# Designing a minibinder for a CheX-like domain

The target is a chemotaxis phosphatase CheX-like domain-containing protein from the Bacillus cereus group.

Target sequence: MRADYINAILNSSRQTVQTLFGVEPEKKEMYVTDILETPYSHILHFQLDGELFGVFAISFPEEVAIEMCKKMTGGMVETLDDMGLSALEESGNMIKGGIVNSLGEWNSDIPMVLLLNKNELALLPTQTLVIEAESEIGPMQFHISVHSMN

Starting binder: MRIRISHDETTSSGKRIKVSAFLPENTSEDVIDRIKELLAEILDNPDDEELVIELFLEIRDILA

All structures and effects here are computed, not measured, with each outcome drawn from a comparison of predicted interfaces.

## The paired strand and the second helix

Trial 1 puts isoleucine in place of Phe22 on the binder's second strand, which is predicted to strengthen binding. Both residues lie against target Tyr31 and Thr33 and share backbone hydrogen bonds with target Val32. The unchanged contacts do not explain the gain, though β-branched isoleucine generally suits a strand. This variant becomes the parent sequence, the basis for further edits and comparisons.

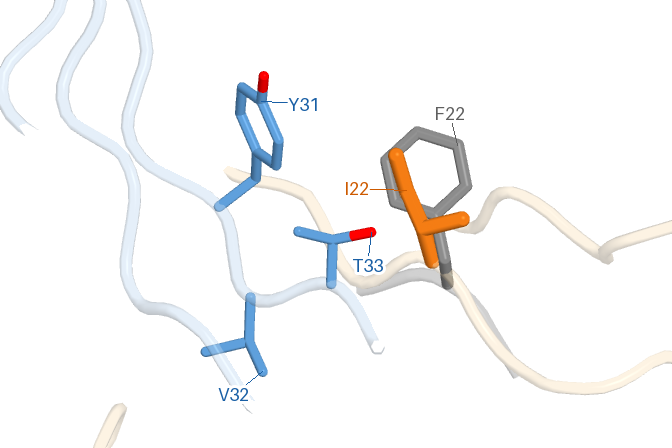
Isoleucine (orange) in place of binder Phe22 (gray), beside target Tyr31, Val32 and Thr33 (blue). Only one of the repeated predictions is pictured each time, with dashes for its possible hydrogen bonds; some don't hold up in repeat predictions, and the text doesn't count them.

Trial 2 combines asparagine in place of Lys18 on that strand with asparagine in place of Glu49 and leucine in place of Arg60 on the second helix. Affinity is expected to stay about the same. Binder Leu60 removes a positive charge near target Arg2 and rests on target Val32, but gives up contacts with target Val146 and His147. Binder Asn49 gains a hydrogen bond to target Lys27, while binder Ser20 loses one to target Glu29. Gains and losses may cancel, and the parent sequence stays.

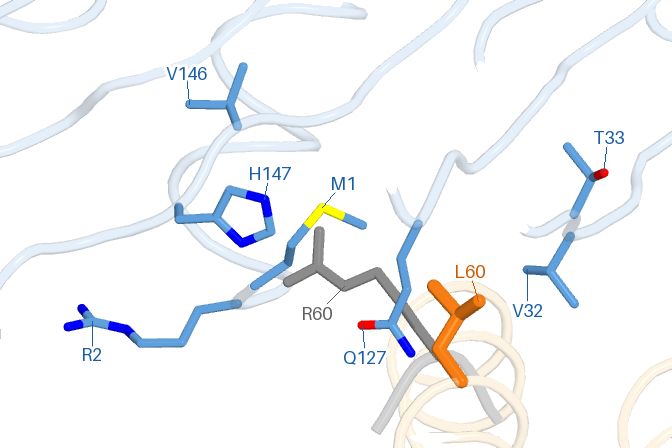
Leucine in place of binder Arg60, with target Arg2, Val32, Gln127 and His147.

Trial 3 puts methionine in place of Glu49, tyrosine in place of Phe56, glutamate in place of Arg60 and leucine in place of Ala64, along the second helix and the binder's tail. Binding is predicted to weaken greatly. The binder shifts, and its Tyr56 leaves target Met30, Tyr31 and Val32 for target Ile6, Gln127 and Thr128. The added hydroxyl may suit the nonpolar patch poorly, but no edit is tested alone. None is kept.

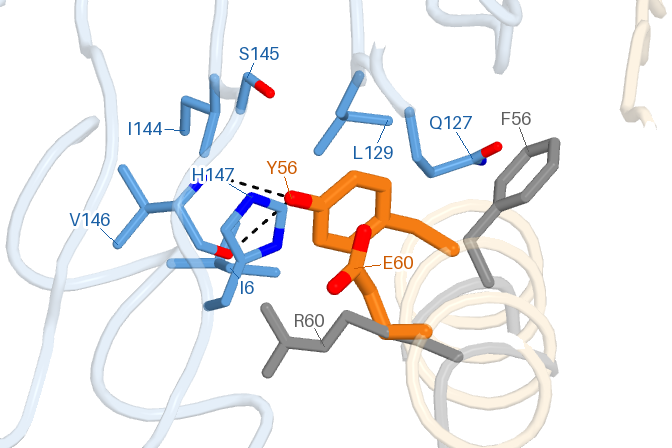
Tyrosine in place of binder Phe56 and glutamate in place of Arg60, old and new binders overlaid, near target Ile6, Leu129 and His147.

In trial 4, asparagine in place of Lys18 alone is expected to reduce affinity sharply. The binder residue still pairs its backbone with target Lys28 and Met30 and touches target Glu29. The only loss is binder Ser20's hydrogen bond to Glu29, which hardly explains the drop, since trial 2 loses it too. The other edits there apparently compensate. The parent sequence stands.

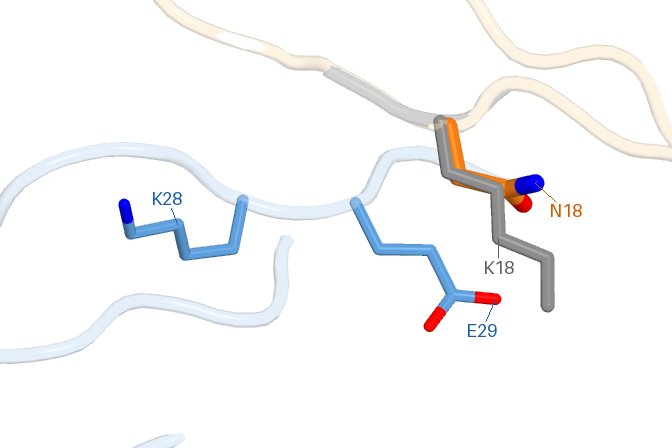
Asparagine in place of binder Lys18, beside target Lys28 and Glu29.

## The helix face and neighbouring strands

Trial 5 changes the second helix with lysine in place of Glu49, asparagine in place of Glu50, tryptophan in place of Val52 and phenylalanine in place of Ile53. The set is predicted to weaken binding severely and is dropped. No reliable bound arrangement emerges. In the parent sequence, Val52 meets target Met30 and Ile53 meets target Ala3 and Ile6, so two bulky rings may crowd these spots.

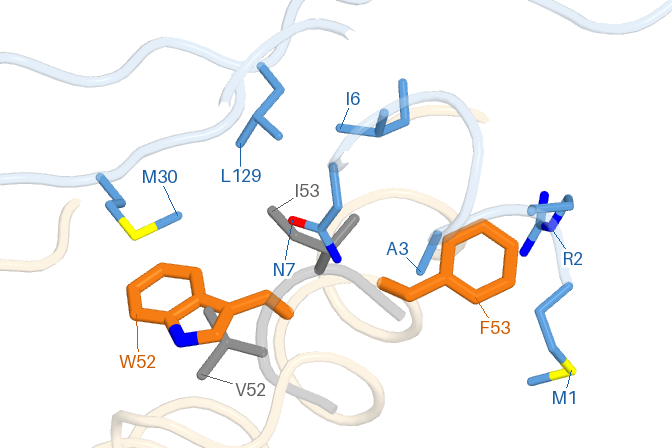
Tryptophan in place of binder Val52 and phenylalanine in place of Ile53, overlaid on the parent complex near target Ala3, Ile6 and Met30.

Trial 6, on the same helix, has valine in place of Glu49, leucine in place of Phe56 and glutamine in place of Glu58. These are expected to reduce affinity greatly. Binder positions 49 and 58 only graze the target before and after. Binder Leu56 keeps target Met30, Val32 and Leu129 but loses Tyr31, perhaps for lack of reach, and binder Glu54 loses its hydrogen bonds to the target's first helix. The edits are discarded.

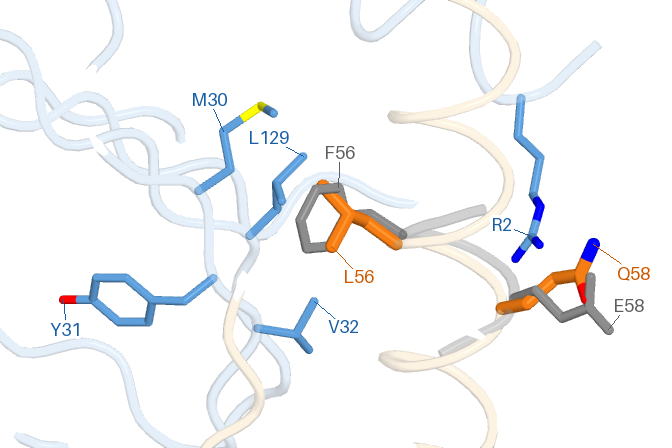
Leucine in place of binder Phe56 and glutamine in place of Glu58, with target Arg2, Met30, Tyr31 and Leu129.

With glutamine in place of Leu57, leucine in place of Glu58 and glutamine in place of Arg60, all helical positions, trial 7 is predicted to weaken binding markedly. Polar Gln57 loses the nonpolar contact with target Ile6. The binder also moves, breaking salt bridges from its Arg2 to target Asp34 and Glu37 and from its Arg4 to target Glu29. The parent sequence is retained.

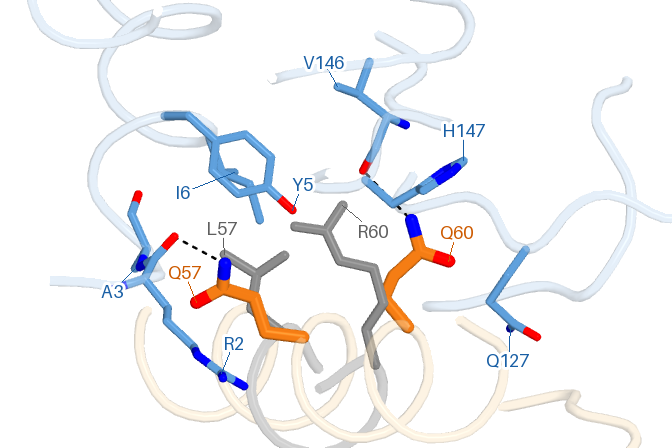
Glutamine in place of binder Leu57 and Arg60, old and new binders overlaid, near target Arg2, Ile6 and His147.

Trial 8 puts lysine in place of Arg4 on the first strand, arginine in place of Lys18 and methionine in place of Val19 on the second, and alanine in place of Glu50 on the helix. The combination is expected to reduce affinity drastically and is set aside. The complex cannot be modelled with confidence, so the cause is uncertain. The edits may disturb binder Arg4's salt bridge to target Glu29 or the strand pairing around target Met30.

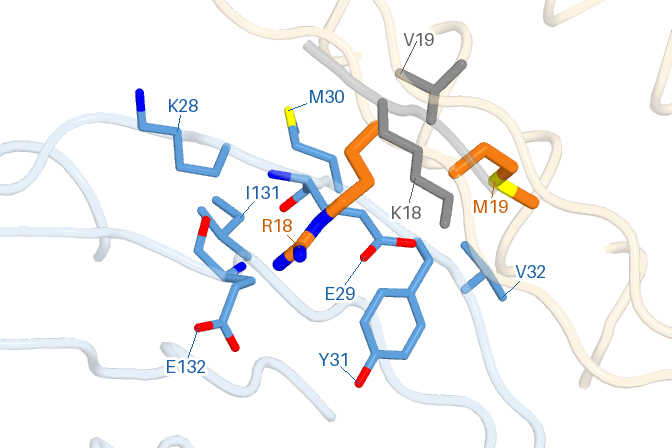
Arginine in place of binder Lys18 and methionine in place of Val19, overlaid on the parent complex near target Lys28, Glu29 and Met30.

## Around the target's Tyr31 and Val32

Trial 9 joins asparagine in place of Lys18 and alanine in place of Ser20 on the strand with methionine in place of Phe56 and leucine in place of Arg60 on the helix. Together they are predicted to strengthen binding greatly.

Binder Met56 keeps all of phenylalanine's partners, target Met30, Tyr31, Val32 and Leu129. Binder Leu60 removes the charge near target Arg2 and settles against target Val32, Gln127 and Thr128, while binder Leu63 gains target Val32 and Thr33. Binder Ala20 gives up serine's hydrogen bond to target Glu29 but preserves the backbone pairing.

Flexible methionine may let the helix cover Val32 more closely, although no single edit can be credited. Asn18, costly alone, is evidently tolerated in this setting. All four enter the parent sequence.

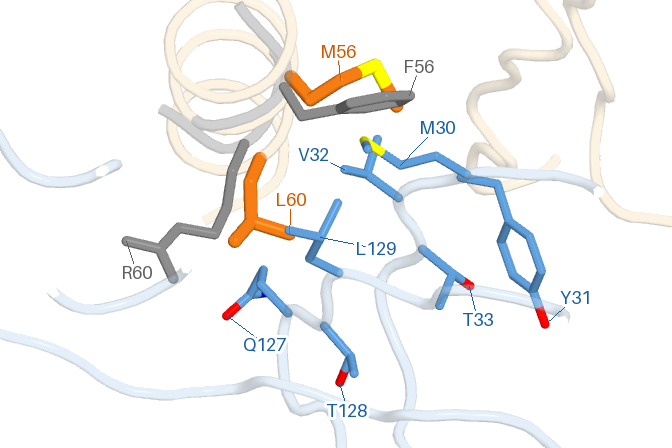
Methionine in place of binder Phe56 and leucine in place of Arg60, with target Met30, Tyr31, Val32, Gln127 and Leu129.

Trial 10 alters the second strand with glycine in place of Arg16, serine in place of Val19 and histidine in place of Ile22. Binding is predicted to weaken severely, and the edits are dropped. No dependable complex is obtained. Losing two β-branched residues and adding glycine could loosen the strand, and histidine is a more polar partner for target Tyr31.

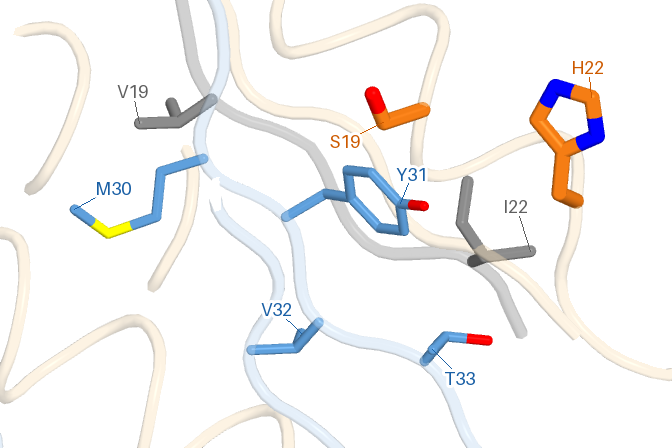
Serine in place of binder Val19 and histidine in place of Ile22, overlaid on the parent complex near target Met30, Tyr31 and Thr33.

In trial 11, leucine in place of Ile22 on the strand, plus glutamine in place of Glu50 and leucine in place of Met56 on the helix, is expected to reduce affinity greatly. Binder Leu22 loses target Thr33, and binder Arg2 loses its links to target Thr33 and Glu37. As in trial 6, binder Leu56 misses target Tyr31, which suggests that shape matters here as well as hydrophobicity. The parent sequence is unchanged.

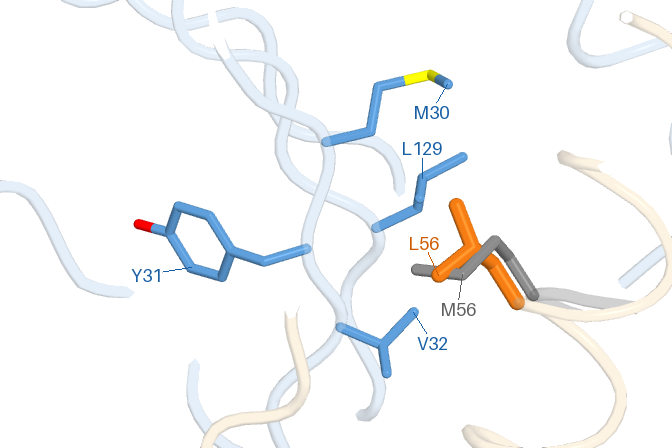
Leucine in place of binder Met56, among target Met30, Tyr31, Val32 and Leu129.

## The rim and the target's first helix

Trial 12 puts glycine in place of His7 and valine in place of Arg16 on the two strands, and asparagine in place of Glu50 on the helix. This is expected to enhance affinity. Binder Arg16 sits near target Lys28 and binder Glu50 near target Asp4, so the edits remove two like-charge pairings. Binder Asn50 also hydrogen-bonds to target Asn7, while binder position 7 has no lasting contact either way. Relief of repulsion is a plausible cause, and all three edits join the parent sequence.

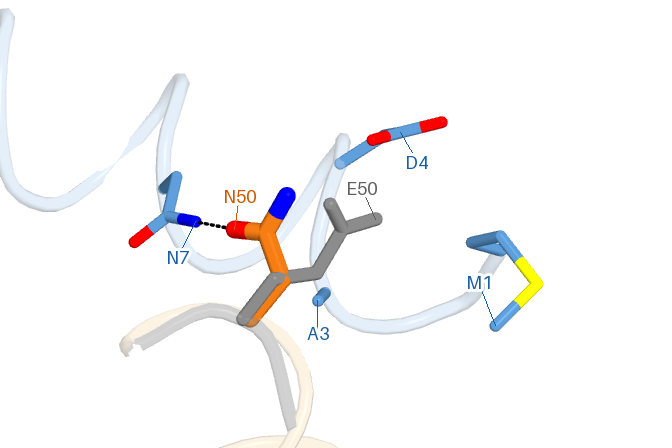
Asparagine in place of binder Glu50, near target Ala3, Asp4 and Asn7.

Leucine in place of Thr11 on the first strand, the edit of trial 13, is predicted to weaken binding. Neither residue steadily touches the target, so the effect is presumably indirect. Binder Asn18 loses its hydrogen bond to target Lys28 and binder Pro24 leaves target Asp34, although binder Lys15 and Ile17 gain contacts. Threonine stays.

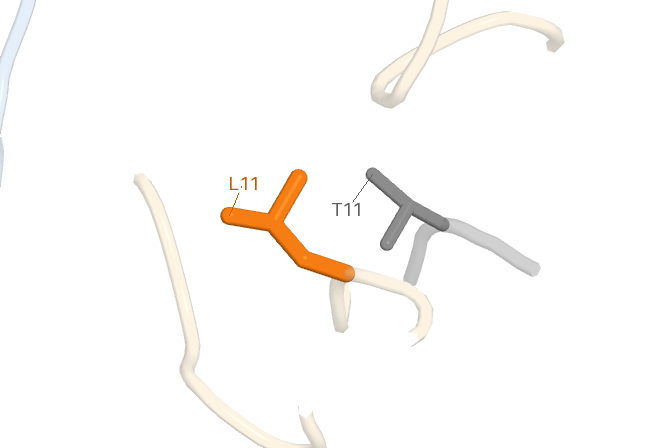
Leucine in place of binder Thr11, with no target residue near enough to draw.

Trial 14 has lysine in place of Arg2 near the binder's N terminus, glycine in place of Ala20 on the strand, and arginine in place of Leu57 and tyrosine in place of Asp61 on the helix. The set is expected to reduce affinity sharply. Binder Lys2 keeps target Asp34 but loses Thr33 and Glu37, perhaps because it offers fewer hydrogen-bonding groups than arginine. Binder Tyr61 forfeits the salt bridge to target Arg2. A new bridge from binder Arg57 to target Asp4 apparently cannot compensate, and none of the edits is kept.

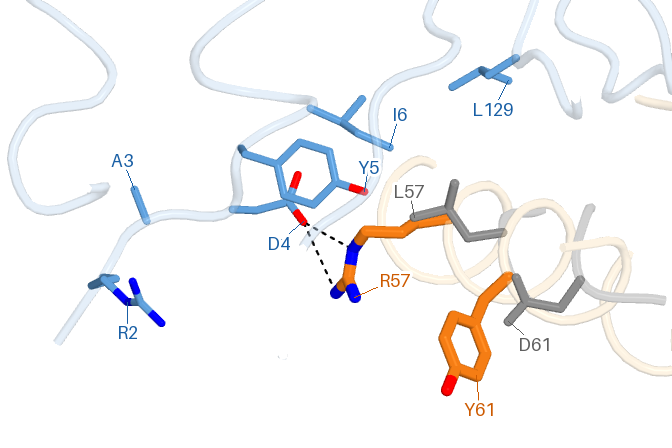
Arginine in place of binder Leu57 and tyrosine in place of Asp61, near target Arg2, Asp4 and Ile6.

## Along the strand and helix

In trial 15, valine in place of Ile17 on the second strand is predicted to leave binding essentially unchanged. Both residues are β-branched and neither holds a contact with the target. The parent sequence keeps isoleucine.

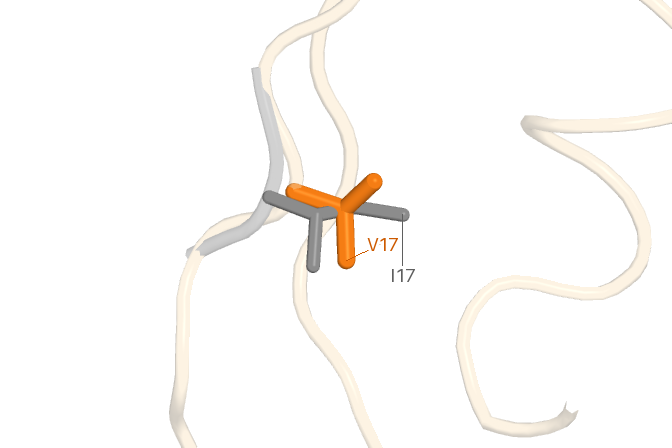
Valine in place of binder Ile17, with no target residue close enough to show.

Trial 16 puts isoleucine in place of Leu60 on the helix, with little expected effect on affinity. Isoleucine keeps target Val32, Gln127 and Thr128 and adds Leu129, but binder Leu63 loses target Val32 and Thr33. The exchange seems even, and leucine remains.

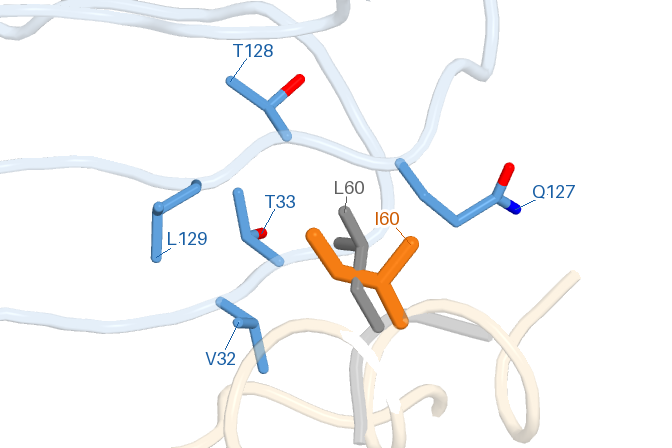
Isoleucine in place of binder Leu60, with target Val32, Gln127, Thr128 and Leu129.

Trial 17 combines arginine in place of Ala20 on the strand with tyrosine in place of Glu54, tryptophan in place of Leu57 and glutamine in place of Leu63 on the helix. A large loss of binding strength is predicted. Binder Trp57 reaches target Ile144 through His147, and binder Arg20 forms a salt bridge with target Glu29. However, binder Arg4 loses its own bridge to Glu29, binder Tyr54 lacks glutamate's hydrogen bonds to the backbone of target Arg2 and Ala3, and binder Gln63 leaves target Val32 and Thr33. The new contacts seem not to repay those displaced, and the edits are discarded.

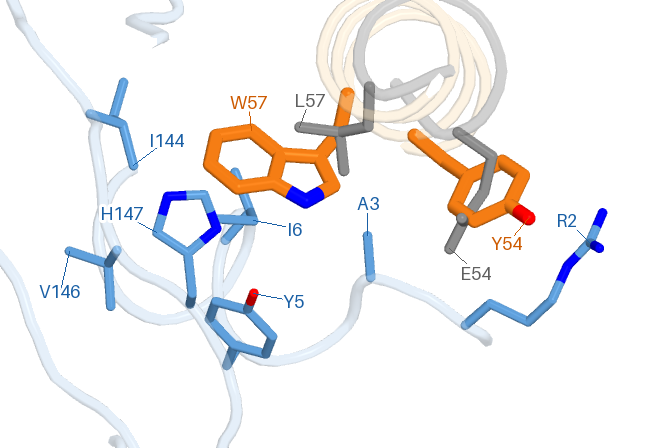
Tyrosine in place of binder Glu54 and tryptophan in place of Leu57, near target Arg2, Ala3, Ile6 and His147.

## What the target wants from a binder

The best design is the parent sequence from trial 12, which also carries the edits of trials 1 and 9. It is predicted to bind far more strongly than the starting binder, with a confidently modelled interface.

Final binder: MRIRISGDETTSSGKVINVAAILPENTSEDVIDRIKELLAEILDNPDDENLVIELMLEILDILA

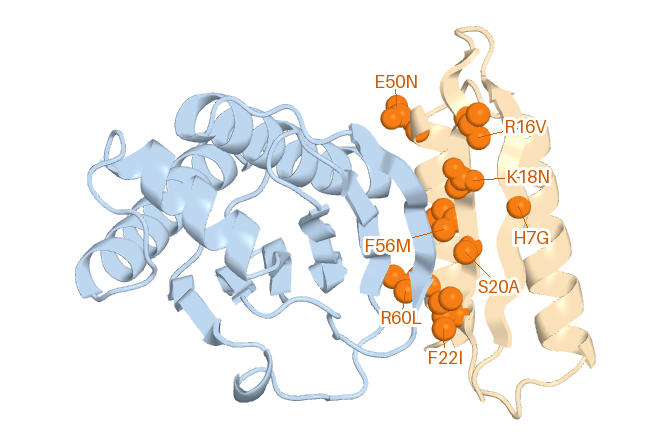
The final complex, with the target pale blue, the binder pale orange and side chains that differ from the start as orange spheres.

The predictions favor a binder strand that pairs with target Met30 and Val32, with a small residue at 20 and isoleucine at 22 against target Tyr31 and Thr33. On the helix they favor medium-sized nonpolar side chains. Binder Ile53 and Leu57 cover target Ile6, Met56 spans target Met30, Tyr31, Val32 and Leu129, and Ile59, Leu63 and leucine or isoleucine at 60 surround target Val32.

At the rim, the favored design pairs binder Arg2 with target Asp34 and Glu37, binder Arg4 with target Glu29, and binder Asp61 with target Arg2. Binder Glu54 hydrogen-bonds to the backbone at the start of the target's first helix, and neutral residues at binder positions 16 and 50 avoid like charges.

The predictions disfavor asparagine at binder position 18 without accompanying edits, and leucine at 11. Leucine or tyrosine at 56, bulky rings at 52 to 54 or 57, and polar residues at 22, 57 or 63 also appear best avoided, though these are tested only alongside other edits.